Tuning a nanobody against ribosomal protein bS6

The target is the bacterial small ribosomal subunit protein bS6.

Target sequence: MREYETVYIASPELSQTQVAALNQRIHDIIEKQGGRLFYARDMGMRTLAYPIQKSKKGIYTCLDYAAQGDVVSQIERVLRLDETILRFLTVLKQDEIDVEARAAEIIARGEGESAPQTSTDFQFEPESSIPEEDE

Starting nanobody, numbered sequentially along the chain: QVQLVESGGALVQPGGSLRLSCAASGFFQNIYIMRWYRQAPGKEREWVAGMDLNYSLTSYEDSVKGRFTISRDDARNTVYLQMNSLKPEDTAVYYCNVNPNSTYWGQGTQVTVSS

Predicted starting complex, target first:
Amino acid sequence: MREYETVYIASPELSQTQVAALNQRIHDIIEKQGGRLFYARDMGMRTLAYPIQKSKKGIYTCLDYAAQGDVVSQIERVLRLDETILRFLTVLKQDEIDVEARAAEIIARGEGESAPQTSTDFQFEPESSIPEEDE
Amino acid sequence: QVQLVESGGALVQPGGSLRLSCAASGFFQNIYIMRWYRQAPGKEREWVAGMDLNYSLTSYEDSVKGRFTISRDDARNTVYLQMNSLKPEDTAVYYCNVNPNSTYWGQGTQVTVSS
């Protein structure tokens, strides 16, 4: 089973309740197909390198999860079809993990664990702003 | 916008027991991992224990294994740290934190183990 990180940027006008509802929907997708959501990290409101859909700010959320099959495609379809989502990016963190061992490692982490590097990756050069390809 | 309420810190004698609480108020959705940290005077903050709230997986720092137990009350959205066989070296301010690198910290509660 593979470990992924999905960062999404939501409209700055979304409430915490709306973000939580989206995260719960994504959690349900992962669980239904035998995956495991390790955590959702609220990275807060951030200023974008350039406006997206006329927004200069966005609310960043980082999801770290184990999945297989087409789970990533299903998550990205939910994010792509949600008009309140400005942008998202998924990266493969590890190709083959022991889910239980990885979960134990994650809960043992203290300060200084994984930085929000994928949120920094969303601050692209001006030459391209096209969303990630849908599968 | 989650508010963490820590409680249970006290002065206790060596060998005593104490239970700390970490409760989220106002907003509790999307909390997947809860951790306890402690910071003794003149030392860096260190991780003590953690729990994966969805799967009830727990982990402990070696010096507290067998003495400390993390548990939760699902109805109250509260996680507890039961501390038994307390030693003077457990004296610290105890903090809770939710989700990795969350900006939402507990305010800390003082535990003092002294005769």

All structures and effects on binding described here come from computational prediction, with none measured in a laboratory.

The first round puts tyrosine in place of the nanobody's Asn30, which rests against target Ala20 and Asn23 from CDR1, and leucine in place of Ser59, which grazes target Ile107 and Ala108 from CDR2. The variant ranks about level with the starting design, which remains the parent, the best design so far. Tyr30 hydrogen-bonds to the backbone of target Ala20, and Leu59 meets target Ala104 and Ile107. Contacts lost by binder Phe27 and Leu57 may offset these gains.

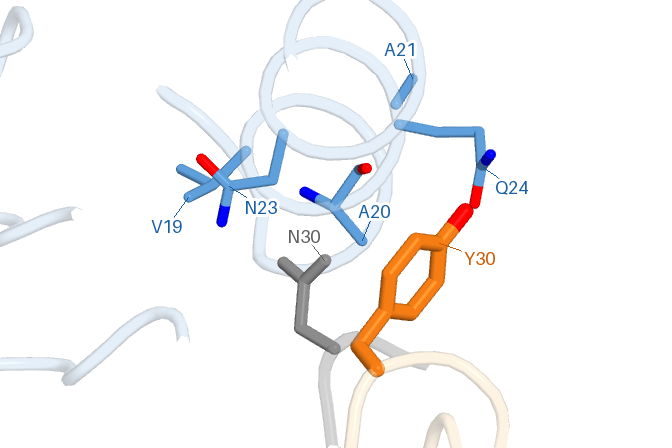
Tyrosine (new, orange) replaces Asn30 (old, gray) near target Ala20 and Asn23 (blue). These views use one predicted model apiece and draw its polar contacts as dashes; the text counts only contacts that most of the models share.

Round two puts glycine in place of Tyr32, a CDR1 residue lying against target strand residues Leu37, Tyr39 and Ala40. The mutation is predicted to weaken binding greatly and is dropped. No reliable pose emerges, so we can only infer that the ring supplies packing that glycine, with no side chain, cannot.

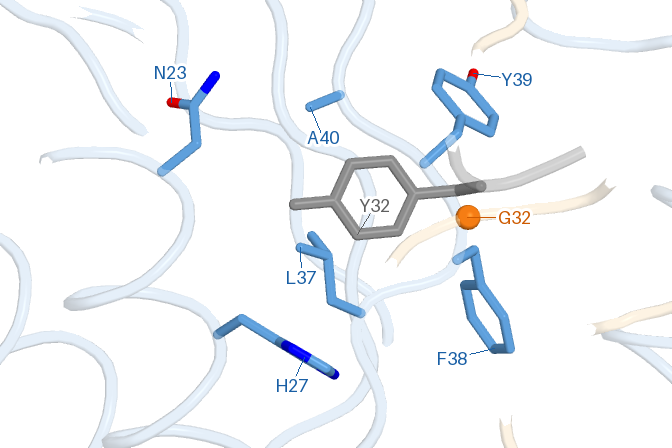
Glycine replaces Tyr32 near target Leu37, Tyr39 and Ala40.

Next comes methionine in place of Asp52, which forms a salt bridge from CDR2 to target Arg36 and touches target Ile107. This design ranks better and becomes the parent. Met52 nestles against target Phe38, Ala103 and Ile107, while binder Tyr55 gains a hydrogen bond to the backbone of target Leu37. A nonpolar side chain probably suits this hydrophobic patch well enough to outweigh the lost salt bridge.

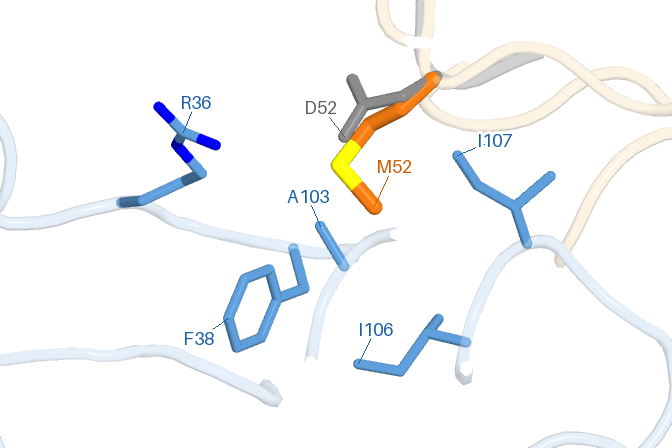
Methionine replaces Asp52 among target Arg36, Phe38, Ala103 and Ile107.

In CDR3, round four tries tyrosine in place of Ser102, which only brushes target Glu113. Predicted binding is essentially unchanged, and the parent stays. The ring leans on Glu113, but binder Arg35 loses its salt bridge to that same target residue, perhaps an even trade.

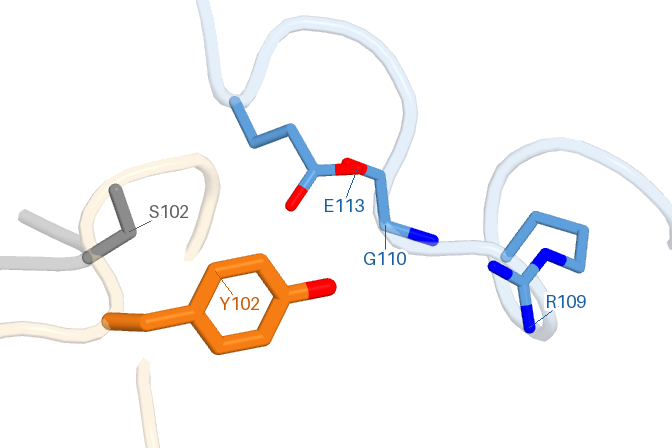
Tyrosine replaces Ser102 near target Glu113.

Round five pairs threonine in place of Phe27 with leucine in place of Tyr32, both in CDR1. Phe27 touches target helix residues Gln16, Thr17 and Ala20, while Tyr32 covers target Leu37, Tyr39 and Ala40. The pair ranks far worse and is discarded. Thr27 finds no lasting contact, and Leu32 no longer reaches target Ala40. Reduced packing is a likely cause, though the two effects cannot be separated.

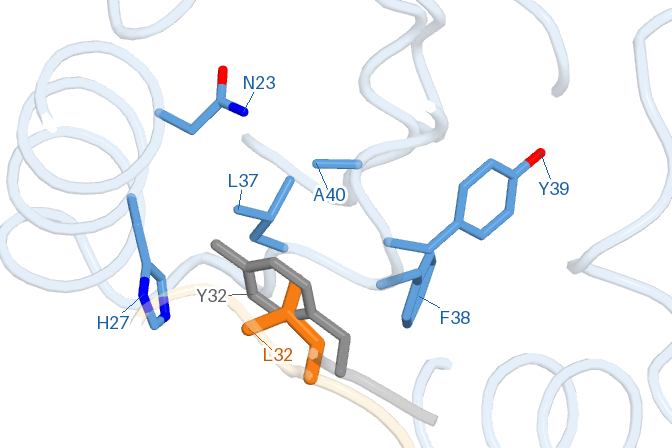
Leucine replaces Tyr32 beside target Leu37, Tyr39 and Ala40.

Round six places threonine where CDR1 has Ile33, against target Tyr39. The variant underperforms in silico by a wide margin, so isoleucine stays. Thr33 loses that contact and only skims target Phe38 and Ile107. Both side chains branch at the beta carbon, which suggests that isoleucine's extra size and nonpolar character are what matter.

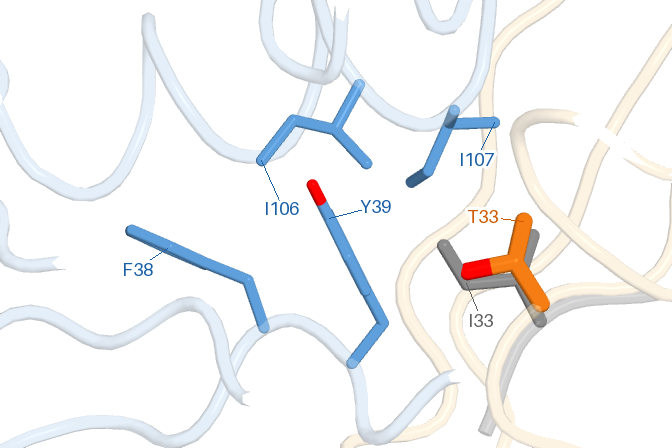
Threonine replaces Ile33 near target Phe38, Tyr39 and Ile107.

Round seven tests tyrosine in place of Met52, whose target partners are Phe38, Ala103 and Ile107. The ranking hardly moves, and methionine is retained. Tyr52 keeps the same partners, while hydrogen bonds are both gained and lost elsewhere. The patch apparently accepts an aromatic ring about as readily as a flexible nonpolar chain.

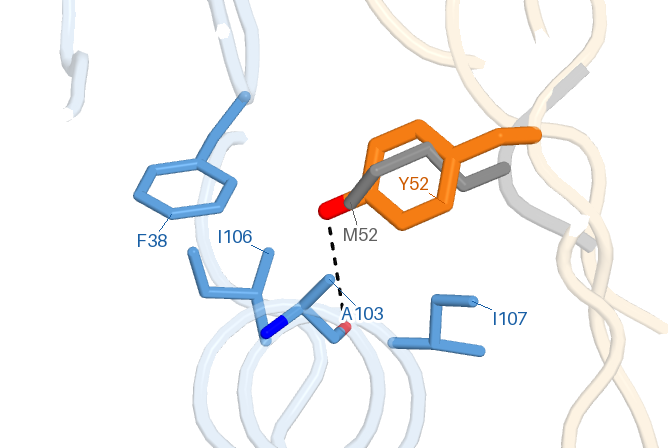
Tyrosine replaces Met52 beside target Phe38, Ala103 and Ile107.

Tyrosine in place of Asn30 returns alone in round eight. In the parent, the asparagine touches target Ala20 and hydrogen-bonds to target Asn23. The two designs rank alike, so the parent is kept. Tyr30 retains only the contact with target Ala20, suggesting that the hydrogen bond adds little or that the larger ring compensates.

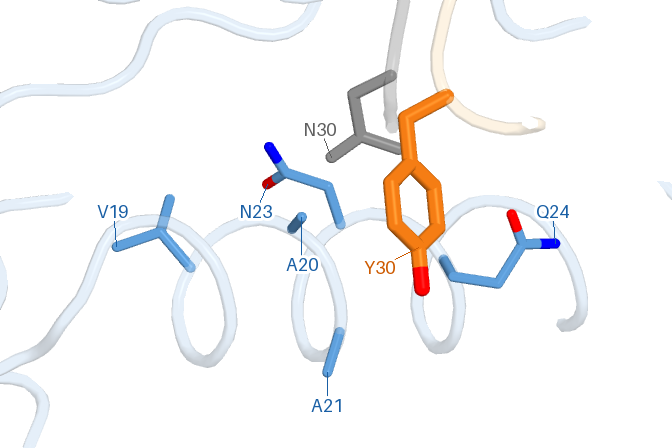
Tyrosine replaces Asn30 beside target Ala20 and Asn23.

Round nine changes CDR2 neighbours, with arginine in place of Asn54 and serine in place of Tyr55. Asn54 scarcely reaches target His27. Tyr55 lies against target Glu31 and Arg36 and hydrogen-bonds to the target at Glu31 and the Leu37 backbone. The pair is predicted to strengthen binding, and both mutations enter the parent. Arg54 reaches target Leu37, hydrogen-bonds to target His27 and forms a salt bridge with target Glu31. Ser55 makes little contact, while binder Tyr32 now also engages His27. Arginine's reach and charge plausibly help, with serine perhaps making room, but neither is tested alone.

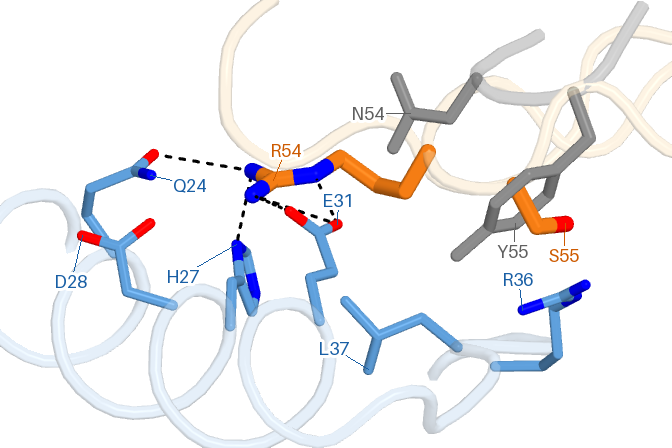
Arginine and serine replace Asn54 and Tyr55 near target His27, Glu31, Arg36 and Leu37.

Round ten combines leucine in place of Tyr32 with tyrosine in place of Pro100. Tyr32 now hydrogen-bonds to target His27 and touches target Leu37, Tyr39, Ala40 and Leu63, while Pro100 in CDR3 sits against target Ala40 and Asp42. The combination ranks worse and is set aside. Leu32 loses the hydrogen bond and the contact with target Leu63, Tyr100 makes only glancing contacts, and binder Ile33 slips off target Tyr39. Either mutation could be loosening the fit.

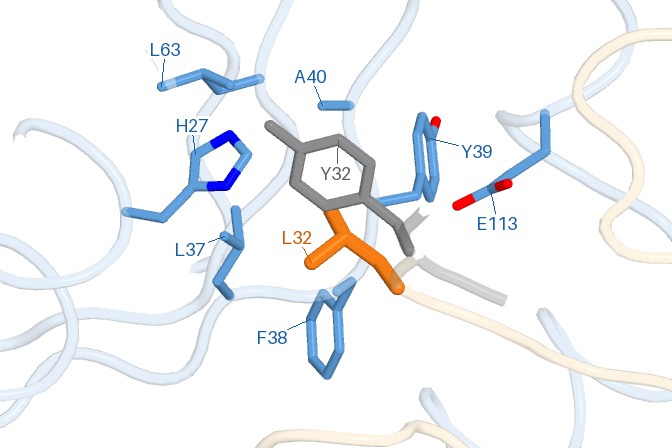
Leucine replaces Tyr32 among target His27, Leu37, Tyr39, Ala40 and Leu63.

Round eleven puts glutamate in place of Ser102, which in this parent hydrogen-bonds to target Asp42 through both backbone and side chain. Binding is predicted to weaken, so serine stays. Glu102 loses those bonds and merely brushes target Glu113 and Ser114. A negative charge is probably unwelcome near the target's acidic Asp42 and Glu113, which fits the earlier tolerance of neutral tyrosine.

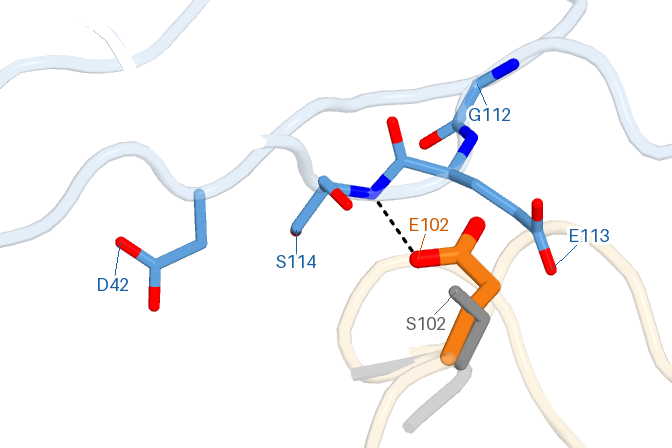
Glutamate replaces Ser102 near target Asp42, Glu113 and Ser114.

Round twelve brings isoleucine in place of Phe27, now touching target Gln16, and asparagine in place of Gly50, a CDR2 residue just within reach of target Ile107. Ranking far worse than the parent, the variant is dropped. It has no dependable pose, so contacts cannot explain the result. Crowding at position 50 and loss of the ring at 27 are both possibilities.

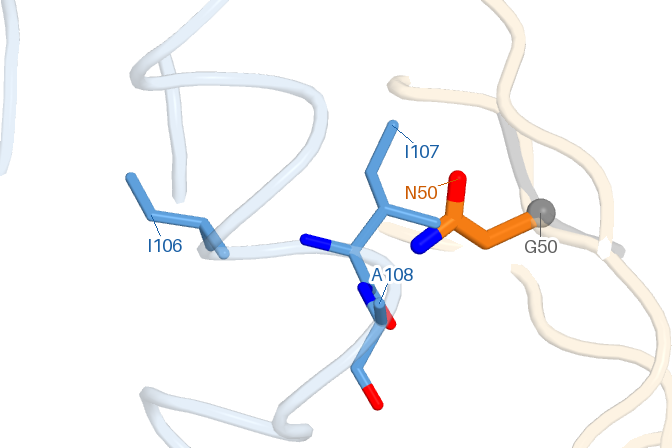
Asparagine replaces Gly50 near target Ile106, Ile107 and Ala108, with the variant laid onto the parent's pose.

In round thirteen, leucine in place of Tyr32 accompanies glutamine in place of Asn99. Tyr32 holds target His27 and the surface around Leu37, while Asn99 in CDR3 touches target Tyr39 and hydrogen-bonds to the backbone of target Ala40. This design underperforms in silico and is not kept. Gln99 preserves its predecessor's contacts and adds a hydrogen bond to the backbone of target Gly112, but Leu32 loses target His27 and Leu63, and binder Ile33 again leaves target Tyr39. Every design with Leu32 has ranked below its parent, which casts suspicion on that mutation without isolating it.

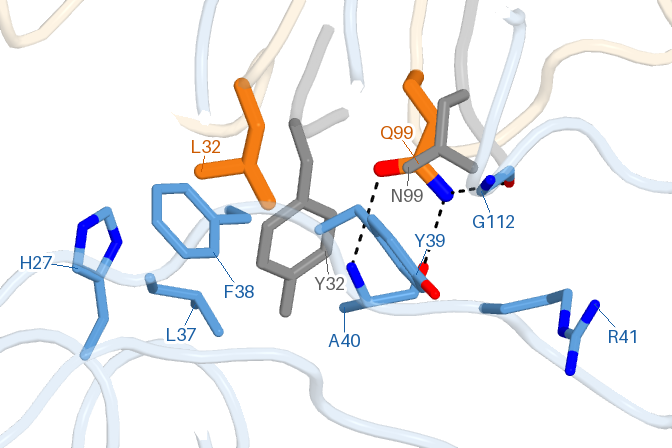
Leucine and glutamine replace Tyr32 and Asn99 near target His27, Tyr39, Ala40 and Gly112.

Round fourteen tries leucine in place of Met52 and tyrosine in place of Ser59. Met52 contacts target Phe38, Ala103, Ile106 and Ile107, and Ser59 lies against target Ala104 and Ile107. The pair is predicted to weaken binding, and the parent stands. Leu52 gains target Arg36 but loses Ala103 and Ile106, while Tyr59 spreads along the target helix and hydrogen-bonds to its Glu100. Branched leucine may fit the patch less well, or the ring at 59 may be too bulky.

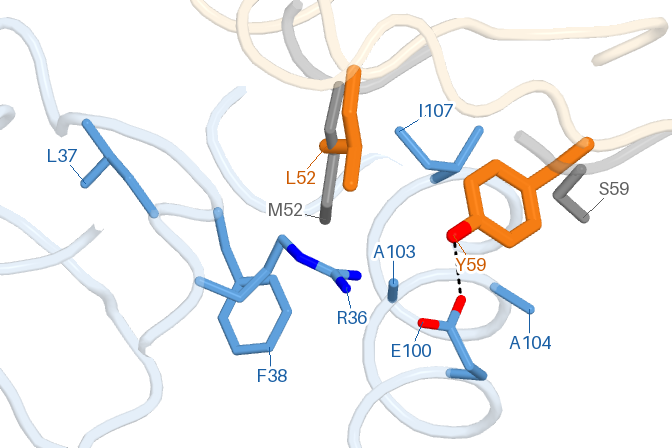
Leucine and tyrosine replace Met52 and Ser59 near target Phe38, Glu100, Ala103 and Ile107.

Round fifteen puts threonine in place of Arg35. This CDR1 arginine hydrogen-bonds to the target backbone at Ile106, Ile107 and Glu111 and forms a salt bridge with target Glu113. Predicted binding weakens sharply, so arginine stays. Thr35 manages only a faint contact with target Ile107. It presumably lacks the length and charge to engage both the backbone carbonyls at the helix end and the acidic loop beyond.

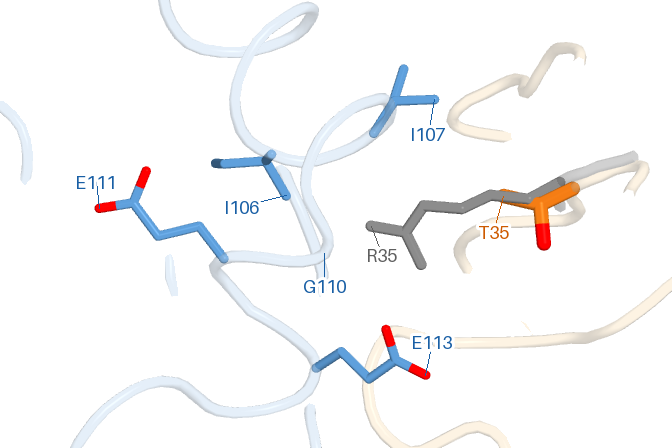
Threonine replaces Arg35 near target Ile106, Ile107, Glu111 and Glu113.

Round sixteen has leucine in place of Asn30, by now only grazing target Ala20 and Asn23, and methionine in place of Ile33, still against target Tyr39. The variant ranks worse and is left behind. Leu30 meets target Gln16 and Ala20, and Met33 adds target Ile106 and Ile107, while binder Tyr32 loses its hold on target His27. These contacts do not clearly explain the decline, but they show that added packing need not improve a design.

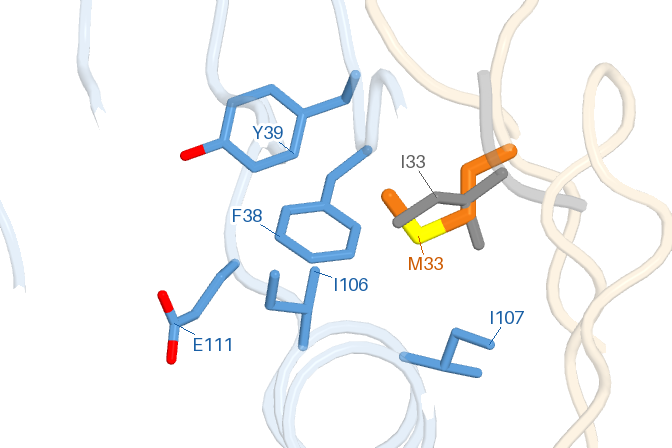
Methionine replaces Ile33 near target Tyr39, Ile106 and Ile107.

Round seventeen puts glycine in place of Ser59, which rests on target Ala104 and Ile107. The variant outperforms the parent in silico and takes its place. Gly59 itself hardly touches the target, and binder Tyr32 loses its hydrogen bond to target His27. However, binder Leu57 gains target Phe38, binder Ser55 hydrogen-bonds to the backbone of target Leu37, and binder Arg35 settles against target Glu113. Removing the side chain may let CDR2 seat itself more closely.

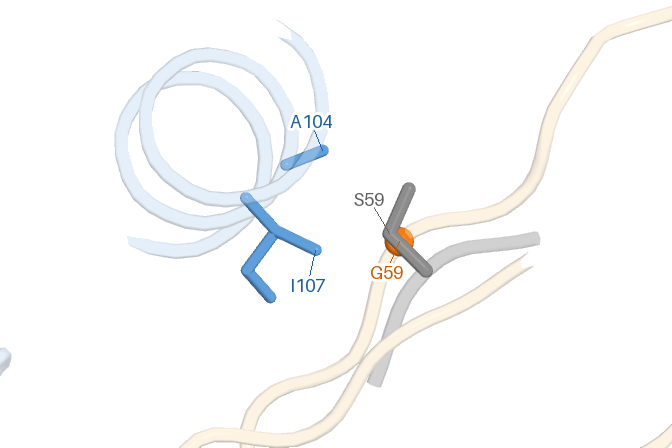
Glycine replaces Ser59 beside target Ala104 and Ile107.

This design is the best overall, carrying Met52, Arg54, Ser55 and Gly59, all in CDR2. It ranks far better than the start, and its interface is predicted with confidence.

Final sequence: QVQLVESGGALVQPGGSLRLSCAASGFFQNIYIMRWYRQAPGKEREWVAGMMLRSSLTGYEDSVKGRFTISRDDARNTVYLQMNSLKPEDTAVYYCNVNPNSTYWGQGTQVTVSS

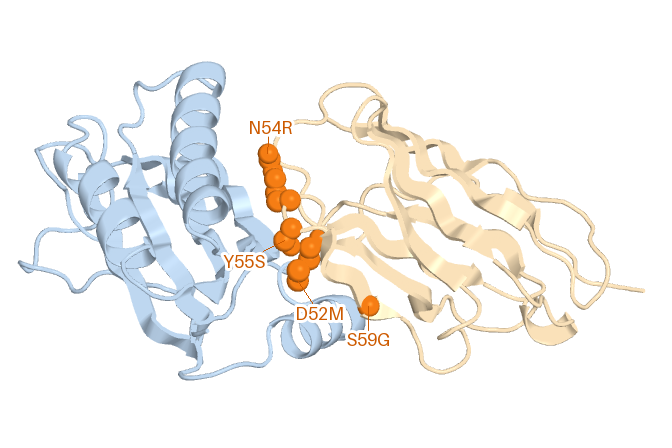
The final complex shows the target in pale blue, the nanobody in pale orange and the side chains that differ from the start as orange spheres.

The predictions favor a binder that covers the target's strand surface from Leu37 to Ala40 and the helix around Ile107. On the nanobody, single mutations point most strongly to an aromatic Tyr32 and a nonpolar Ile33 against the strand, and a long, positive Arg35 at the helix end and acidic loop. Framework Trp47 and CDR2 Leu57 add modelled packing, though neither is varied.

Position 52 fares best with methionine or tyrosine against target Phe38, Ala103 and Ile107, and position 59 with glycine. Arg54 and Ser55 are favored as a pair, although Arg54 touches only target Leu37 in the final model, so its earlier salt bridge may not be essential. Position 30 tolerates tyrosine without gain. The predictions argue against stripping or shortening the side chains at 32, 33 and 35, and against negative charge at 52, facing the hydrophobic patch, or at 102, beside the target's acidic residues.